The binder covered a face of β-strands and neighboring loops on an HMA domain-containing protein from Cuscuta sect. Cleistogrammica. This surface mixed hydrophobic and charged side chains and extended to the C-terminal tail of the sequence shown.

Target: MSNHEVCGMEMRINLDCPACCKKMDRILLRMKEIEKRKIDGKNNMVVVCGRFDYAEVAIKIRKKMRRRVEILDVQMFTAQPE

Starting nanobody (VHH): EVQLVESGGGLVQPGGSLRLSCTTSTSINSIFSEGWYRQAPGKQRELVASILARTRINYADSMKGRFTISRDNARNTVFLEMNNLTTEDTAVYYCNADVFRRGGGTQDYWGQGTQVTVSS

Numbering runs sequentially along each chain and follows no antibody scheme. The structures and effects on binding came from a predictive model, so they are plausible estimates rather than measurements. Each mutant was compared with the parent sequence, the best design up to that point, and all substitutions were in the binder.

## G103R

G103R, in CDR3, ranked about level with the parent sequence. The glycine had only grazed target E82, whereas arginine formed a salt bridge with it. A charge pair on a probably mobile tail may be worth little, and the mutant was not kept.

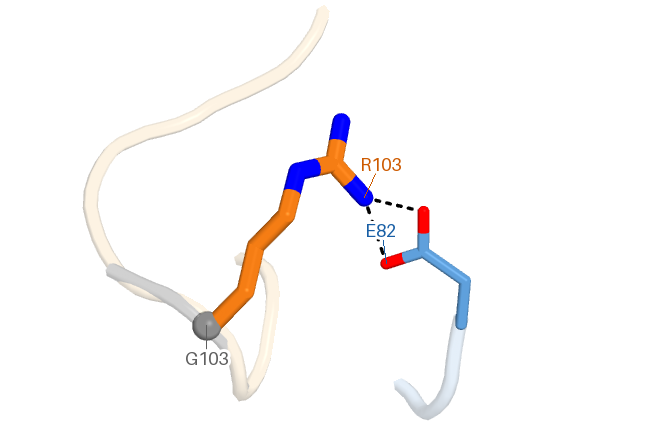
G103R beside target E82, with the old side chain in gray, the new one in orange and the target in blue. Throughout, dashed lines are the polar contacts of just the one model drawn; only those that persist from model to model count as bonds in the text.

## F32W+R56Y+G103R

F32W+R56Y+G103R ranked better and became the parent sequence. In CDR1, tryptophan kept phenylalanine's contacts with target K36 and C49 and added R37 and V47. In CDR2, arginine had rested on target M45; tyrosine also reached K38, D40 and V47, hydrogen-bonding to D40. Since G103R alone had been neutral, broader aromatic coverage was the likely benefit, although neither aromatic substitution was tested separately.

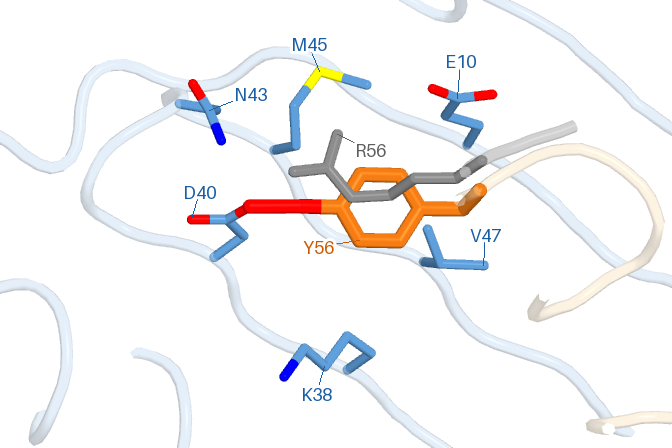
R56Y among target E10, K38, D40, M45 and V47.

## R54W+N58L+V99Y

R54W+N58L+V99Y ranked far worse. In CDR2, W54 spread onto target G8, M9 and V47 but lost arginine's hydrogen bond to the M76 backbone, while binder A53 lost its bond to target Q75. L58 gave up a faint contact with target K38, and Y99 in CDR3 stayed against Q80. The added bulk may have cost more in hydrogen bonding than it returned.

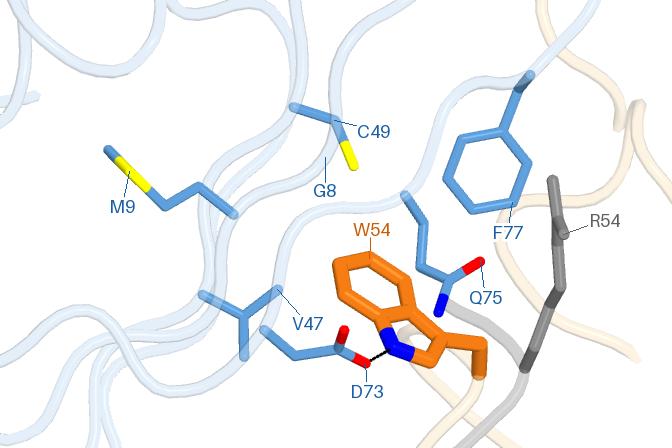
R54W with target G8, M9, V47, D73, Q75 and F77.

## T26A+F100R+R102K

The mutant T26A+F100R+R102K ranked far worse. It could not be placed reliably on the target, so its contacts were unknown. In the parent sequence, F100 of CDR3 lay among target V6, C49, F77 and A79, a nonpolar setting that would presumably disfavor arginine.

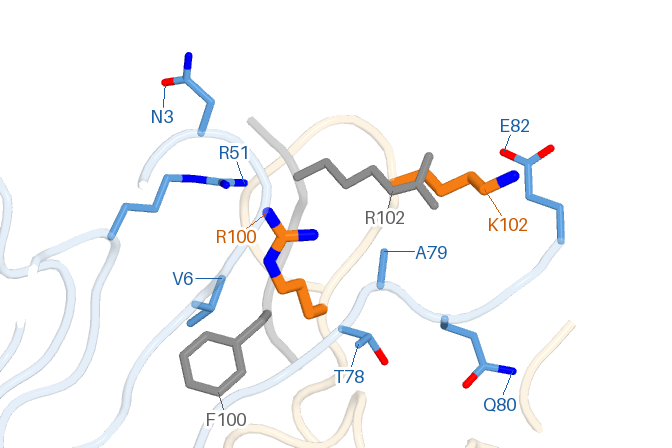
F100R and R102K with target V6, R51, A79, Q80 and E82.

## A53S+R102T+R103S

A53S+R102T+R103S left the ranking essentially unchanged and was not retained. Position 53 lost its backbone hydrogen bond to target Q75, and S103 let go of E82. T102 still met target H4, A79 and P81 and paired with the Q80 backbone, suggesting that neither replaced arginine was essential.

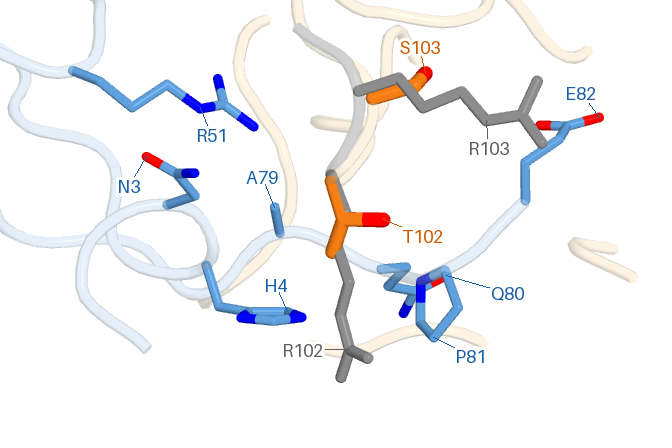
R102T and R103S near target H4, A79, Q80, P81 and E82.

## A53V

A53V ranked better and was carried forward. This CDR2 residue preserved its backbone hydrogen bond to target Q75, and its larger side chain now touched V47 and F77. Binder W32 also gained target V48. Valine probably filled hydrophobic space that alanine had left open.

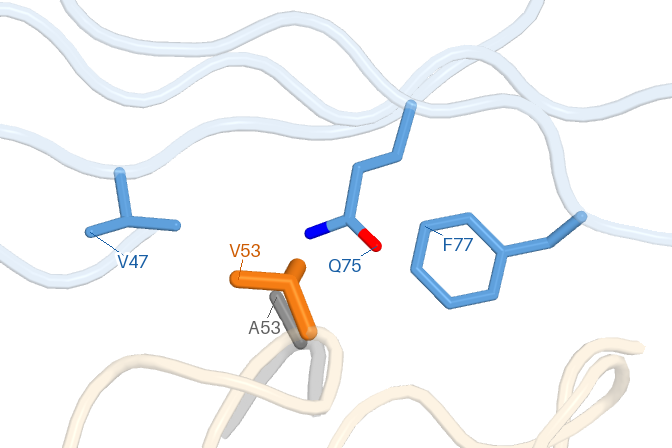
A53V beside target V47, Q75 and F77.

## N29I+F100L+G105D

Against the new parent sequence, N29I+F100L+G105D ranked worse. In CDR1, I29 traded backbone pairing with target T78 for a bond to Q80. In CDR3, L100 lost target V6, F77 and A79, and D105 lost the backbone bond to E35, perhaps through charge repulsion. Any of these could have contributed.

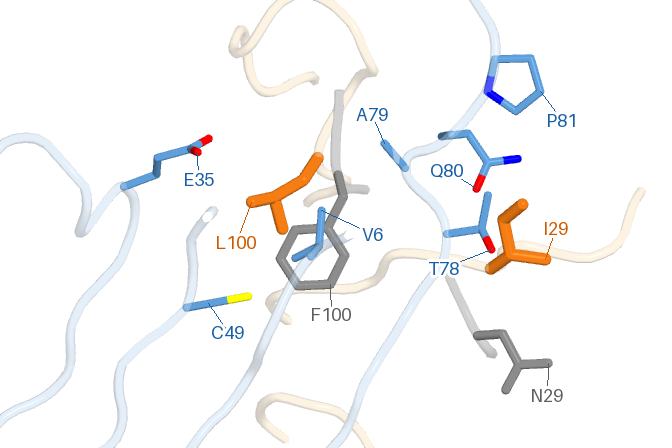
F100L and N29I with target V6, E35, C49, T78 and Q80.

## N58W+V99S+R102D

N58W+V99S+R102D ranked far worse. W58 settled against target K38, but S99 scarcely reached Q80, and D102 lost arginine's links to R51, A79 and E82. Binder N29 also stopped pairing with target T78. Aspartate may have been unwelcome near the acidic end of the tail, though its effect was not isolated.

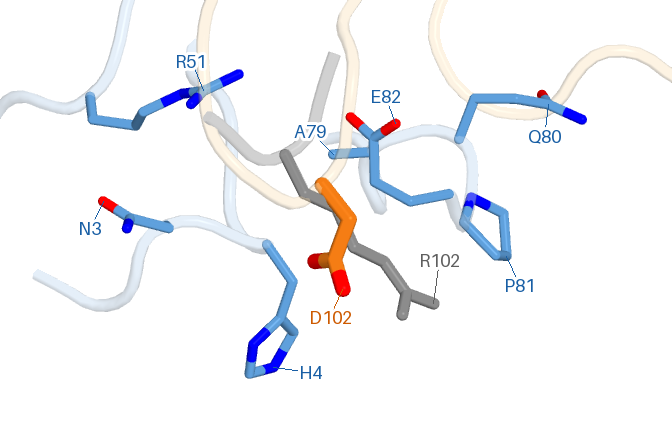
R102D among target H4, R51, Q80, P81 and E82.

## I31L+D98G+F100N

With I31L+D98G+F100N, the design ranked far worse. Binder I31 had only brushed target F77, so the CDR3 changes were likelier causes. Glycine erased the salt bridge from binder D98 to target K36. The small, polar N100 hydrogen-bonded to target E35 but abandoned C49, F77 and A79.

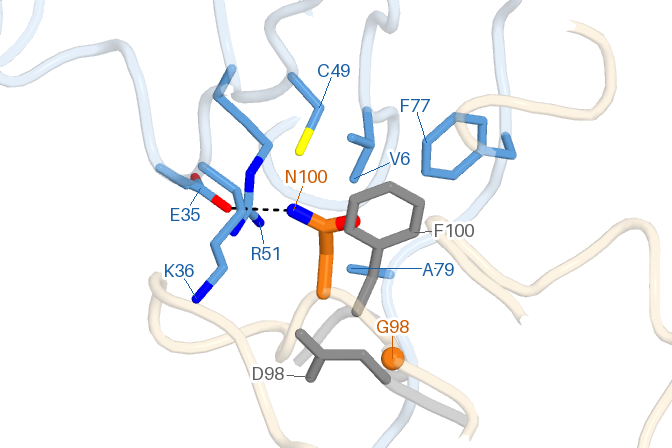
F100N and D98G with target V6, E35, K36, C49 and F77.

## L52I

L52I made no real difference to the ranking, and leucine stayed. Both isomers leaned on target K38 from CDR2, so this contact seemed indifferent to where the side chain branched.

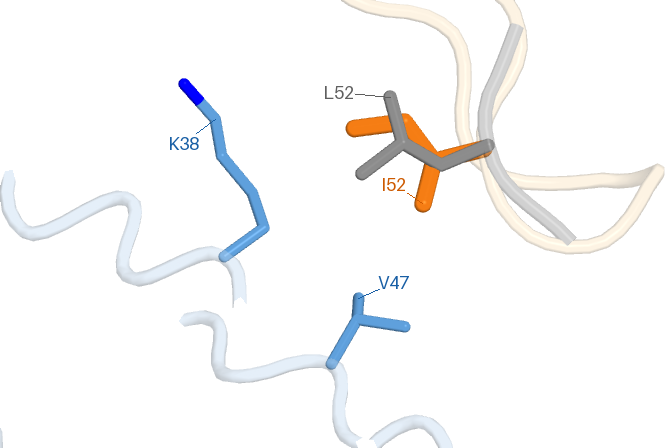
L52I beside target K38 and V47.

## R54V

On its own, R54V ranked far worse. Arginine had hydrogen-bonded to target Q75 and the M76 backbone while lying against F77. Valine touched V47 and Q75 but could not supply those bonds, and neighboring binder V53 lost its own hold on both residues. The long polar side chain apparently secured CDR2 to this strand.

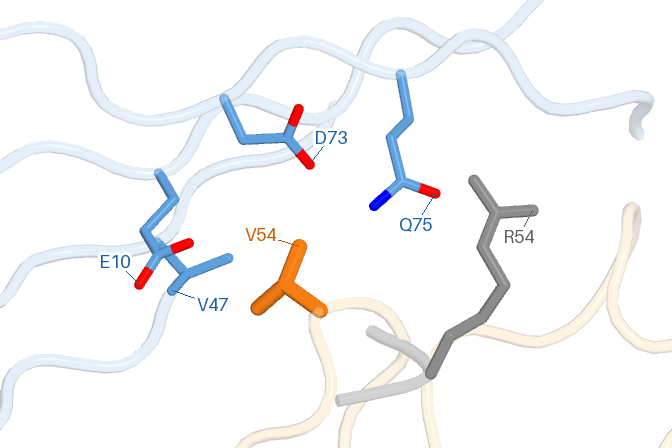
R54V, with the old binder overlaid on the new pose, near target E10, V47, D73 and Q75.

## Q107Y

Q107Y ranked about the same, leaving the parent sequence in place. Neither residue at this CDR3 position engaged the target consistently. Binder R102 and R103 lost backbone bonds to target E82, apparently at little cost.

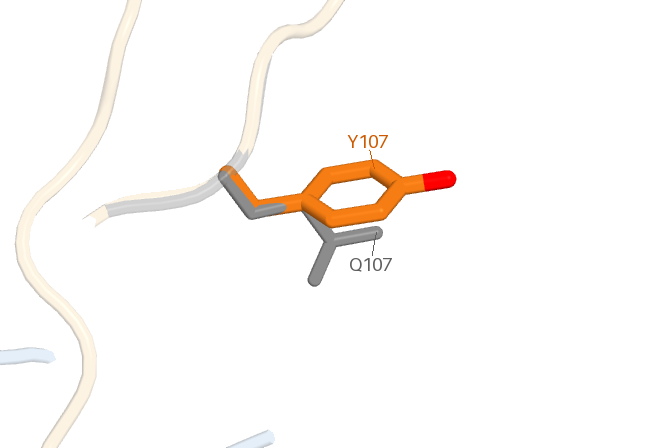
Q107Y, with no target residue near enough to draw.

## S30P+R103K+T106D

S30P+R103K+T106D ranked far worse. In CDR1, serine had hydrogen-bonded to target Q80 and the T78 backbone. Proline, which cannot donate a hydrogen bond, lay against V6 and F77 instead, and the backbone pairing of binder N29 vanished. K103 lost target E82, while D106 gained a salt bridge to K36. Disruption of CDR1 plausibly outweighed that gain.

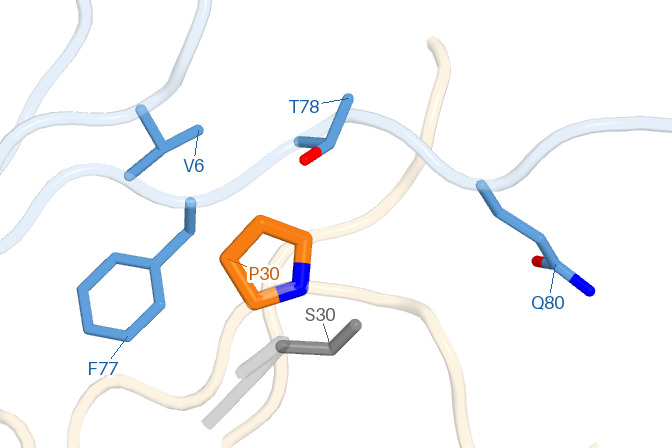
S30P with target V6, F77, T78 and Q80.

## Y56E

The substitution Y56E ranked worse. Tyrosine had covered target E10, D40, M45 and V47, with a hydrogen bond to D40. Glutamate surrendered these contacts and put a negative charge near E10 and D40, so lost packing and repulsion probably acted together.

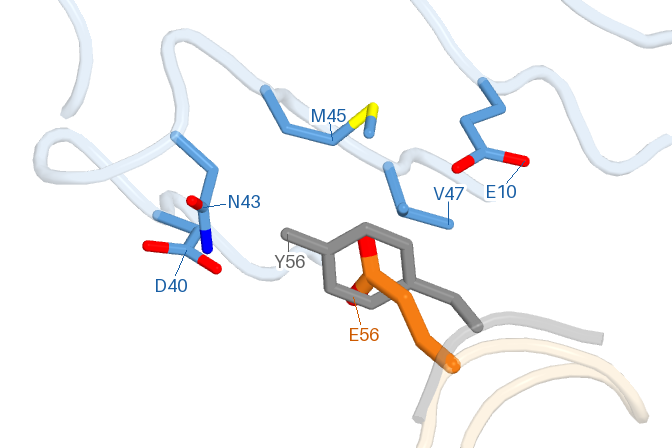
Y56E among target E10, D40, M45 and V47.

## R54M+F100W+R101F

R54M+F100W+R101F ranked far worse. M54 lacked the hydrogen bonds to target Q75 and M76, W100 exchanged target F77 for E35 and K36, and F101 kept its backbone bond to target R51. The CDR2 losses resembled those of R54V, making R54M a reasonable but unproven suspect.

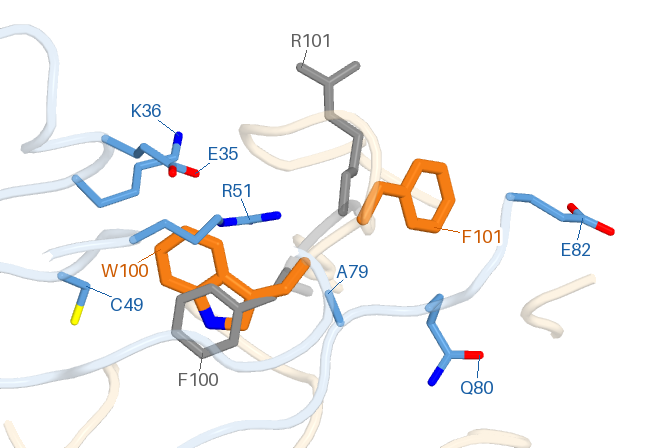
F100W and R101F with target E35, K36, C49, R51 and Q80.

## S30N+L52I+G105R

The combination S30N+L52I+G105R ranked worse. N30 held target Q80 but lost serine's bond to the T78 backbone. R105 swapped a backbone bond to target E35 for a salt bridge with E82. Because L52I had been neutral alone, these losses were the more probable explanation.

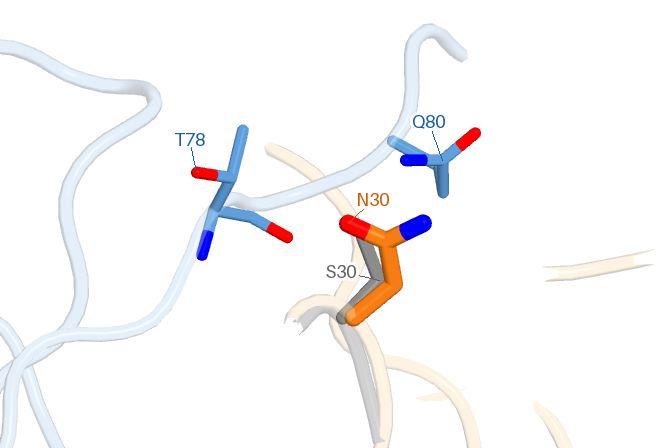
S30N beside target T78 and Q80.

## F100L

Tested alone, F100L ranked worse. Leucine retained target V6, F77 and A79 and the backbone pairing with Q80, but no longer reached C49. Hydrophobicity alone seemed insufficient at this site.

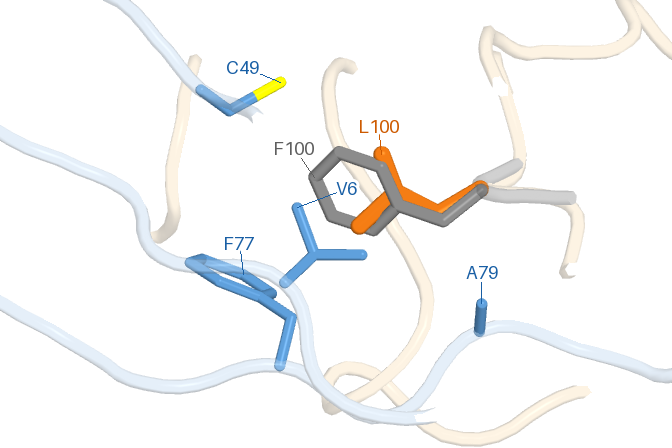
F100L among target V6, C49, F77 and A79.

## V53I+I57L+Q107Y

V53I+I57L+Q107Y ranked better and replaced the parent sequence. I53 met target V47, F77 and Q75 as valine had, while L57 and Y107 made no lasting contact. Binder T55 gained a hydrogen bond to target Q75, and Y56 lost its packing against target D40. Isoleucine may have fitted more snugly, but the contacts did not clearly explain the improvement or single out a substitution.

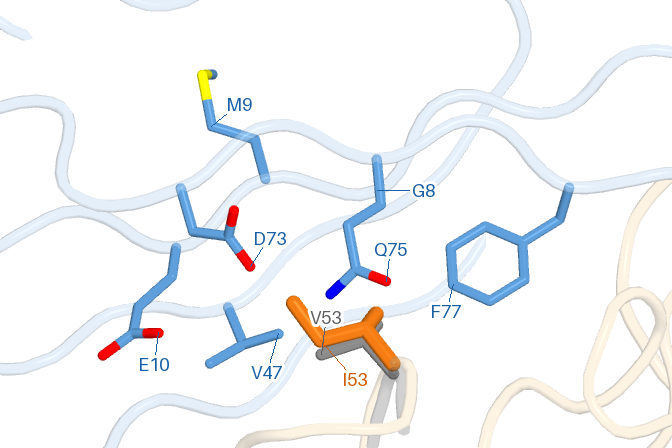
V53I with target G8, V47, D73, Q75 and F77.

## F100H

F100H ranked on a par with the parent sequence and was not adopted. Histidine preserved the contacts with target V6, C49, F77 and A79 and the pairing with Q80. Set beside leucine's result, this suggested that a flat ring of suitable size mattered more than hydrophobicity.

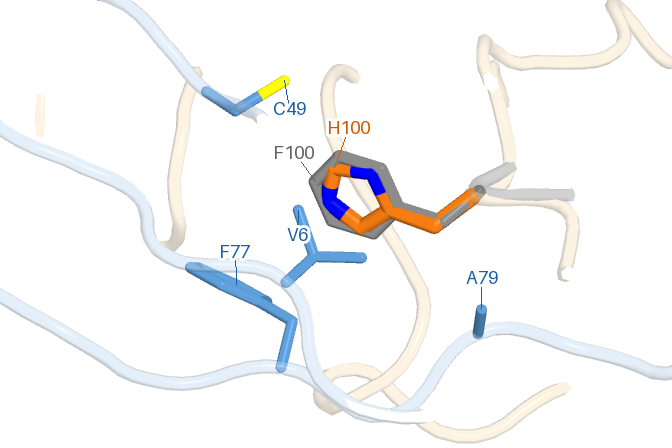
F100H among target V6, C49, F77 and A79.

## The resulting design

The best design carried F32W+A53I+R56Y+I57L+G103R+Q107Y. It ranked far better than the starting nanobody, and its interface was predicted with confidence.

Final sequence: EVQLVESGGGLVQPGGSLRLSCTTSTSINSIWSEGWYRQAPGKQRELVASILIRTYLNYADSMKGRFTISRDNARNTVFLEMNNLTTEDTAVYYCNADVFRRRGGTYDYWGQGTQVTVSS

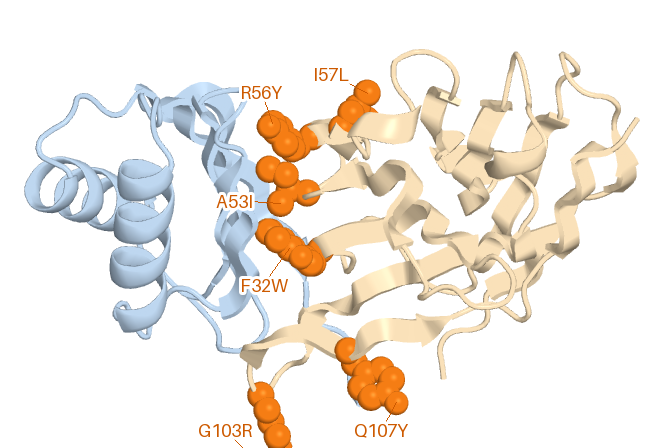
The final complex, with the target in pale blue, the binder in pale orange and side chains that differ from the start as orange spheres.

The predictions favored a binder that covered the hydrophobic strand surface. This meant a branched aliphatic residue at 53 against target V47 and F77, and a phenylalanine or histidine ring at 100 among V6, C49, F77 and A79. Tryptophan at 32, over target K36, V47 and C49, and tyrosine at 56, by M45 and D40, were favored as a pair.

Around that core, the preferred designs kept their polar anchors, most clearly binder R54 against target Q75 and M76. Combined mutants also suggested preserving binder N29 and S30 against target T78 and Q80, binder D98 against target K36, and binder G105 against target E35. Positions 52, 102, 103 and 107 tolerated some change, and a salt bridge to target E82 brought no evident benefit. The predictions argued against an acid at 56, a hydrophobic replacement at 54, a side chain without a ring at 100 and, less certainly, replacing the small serine at 30.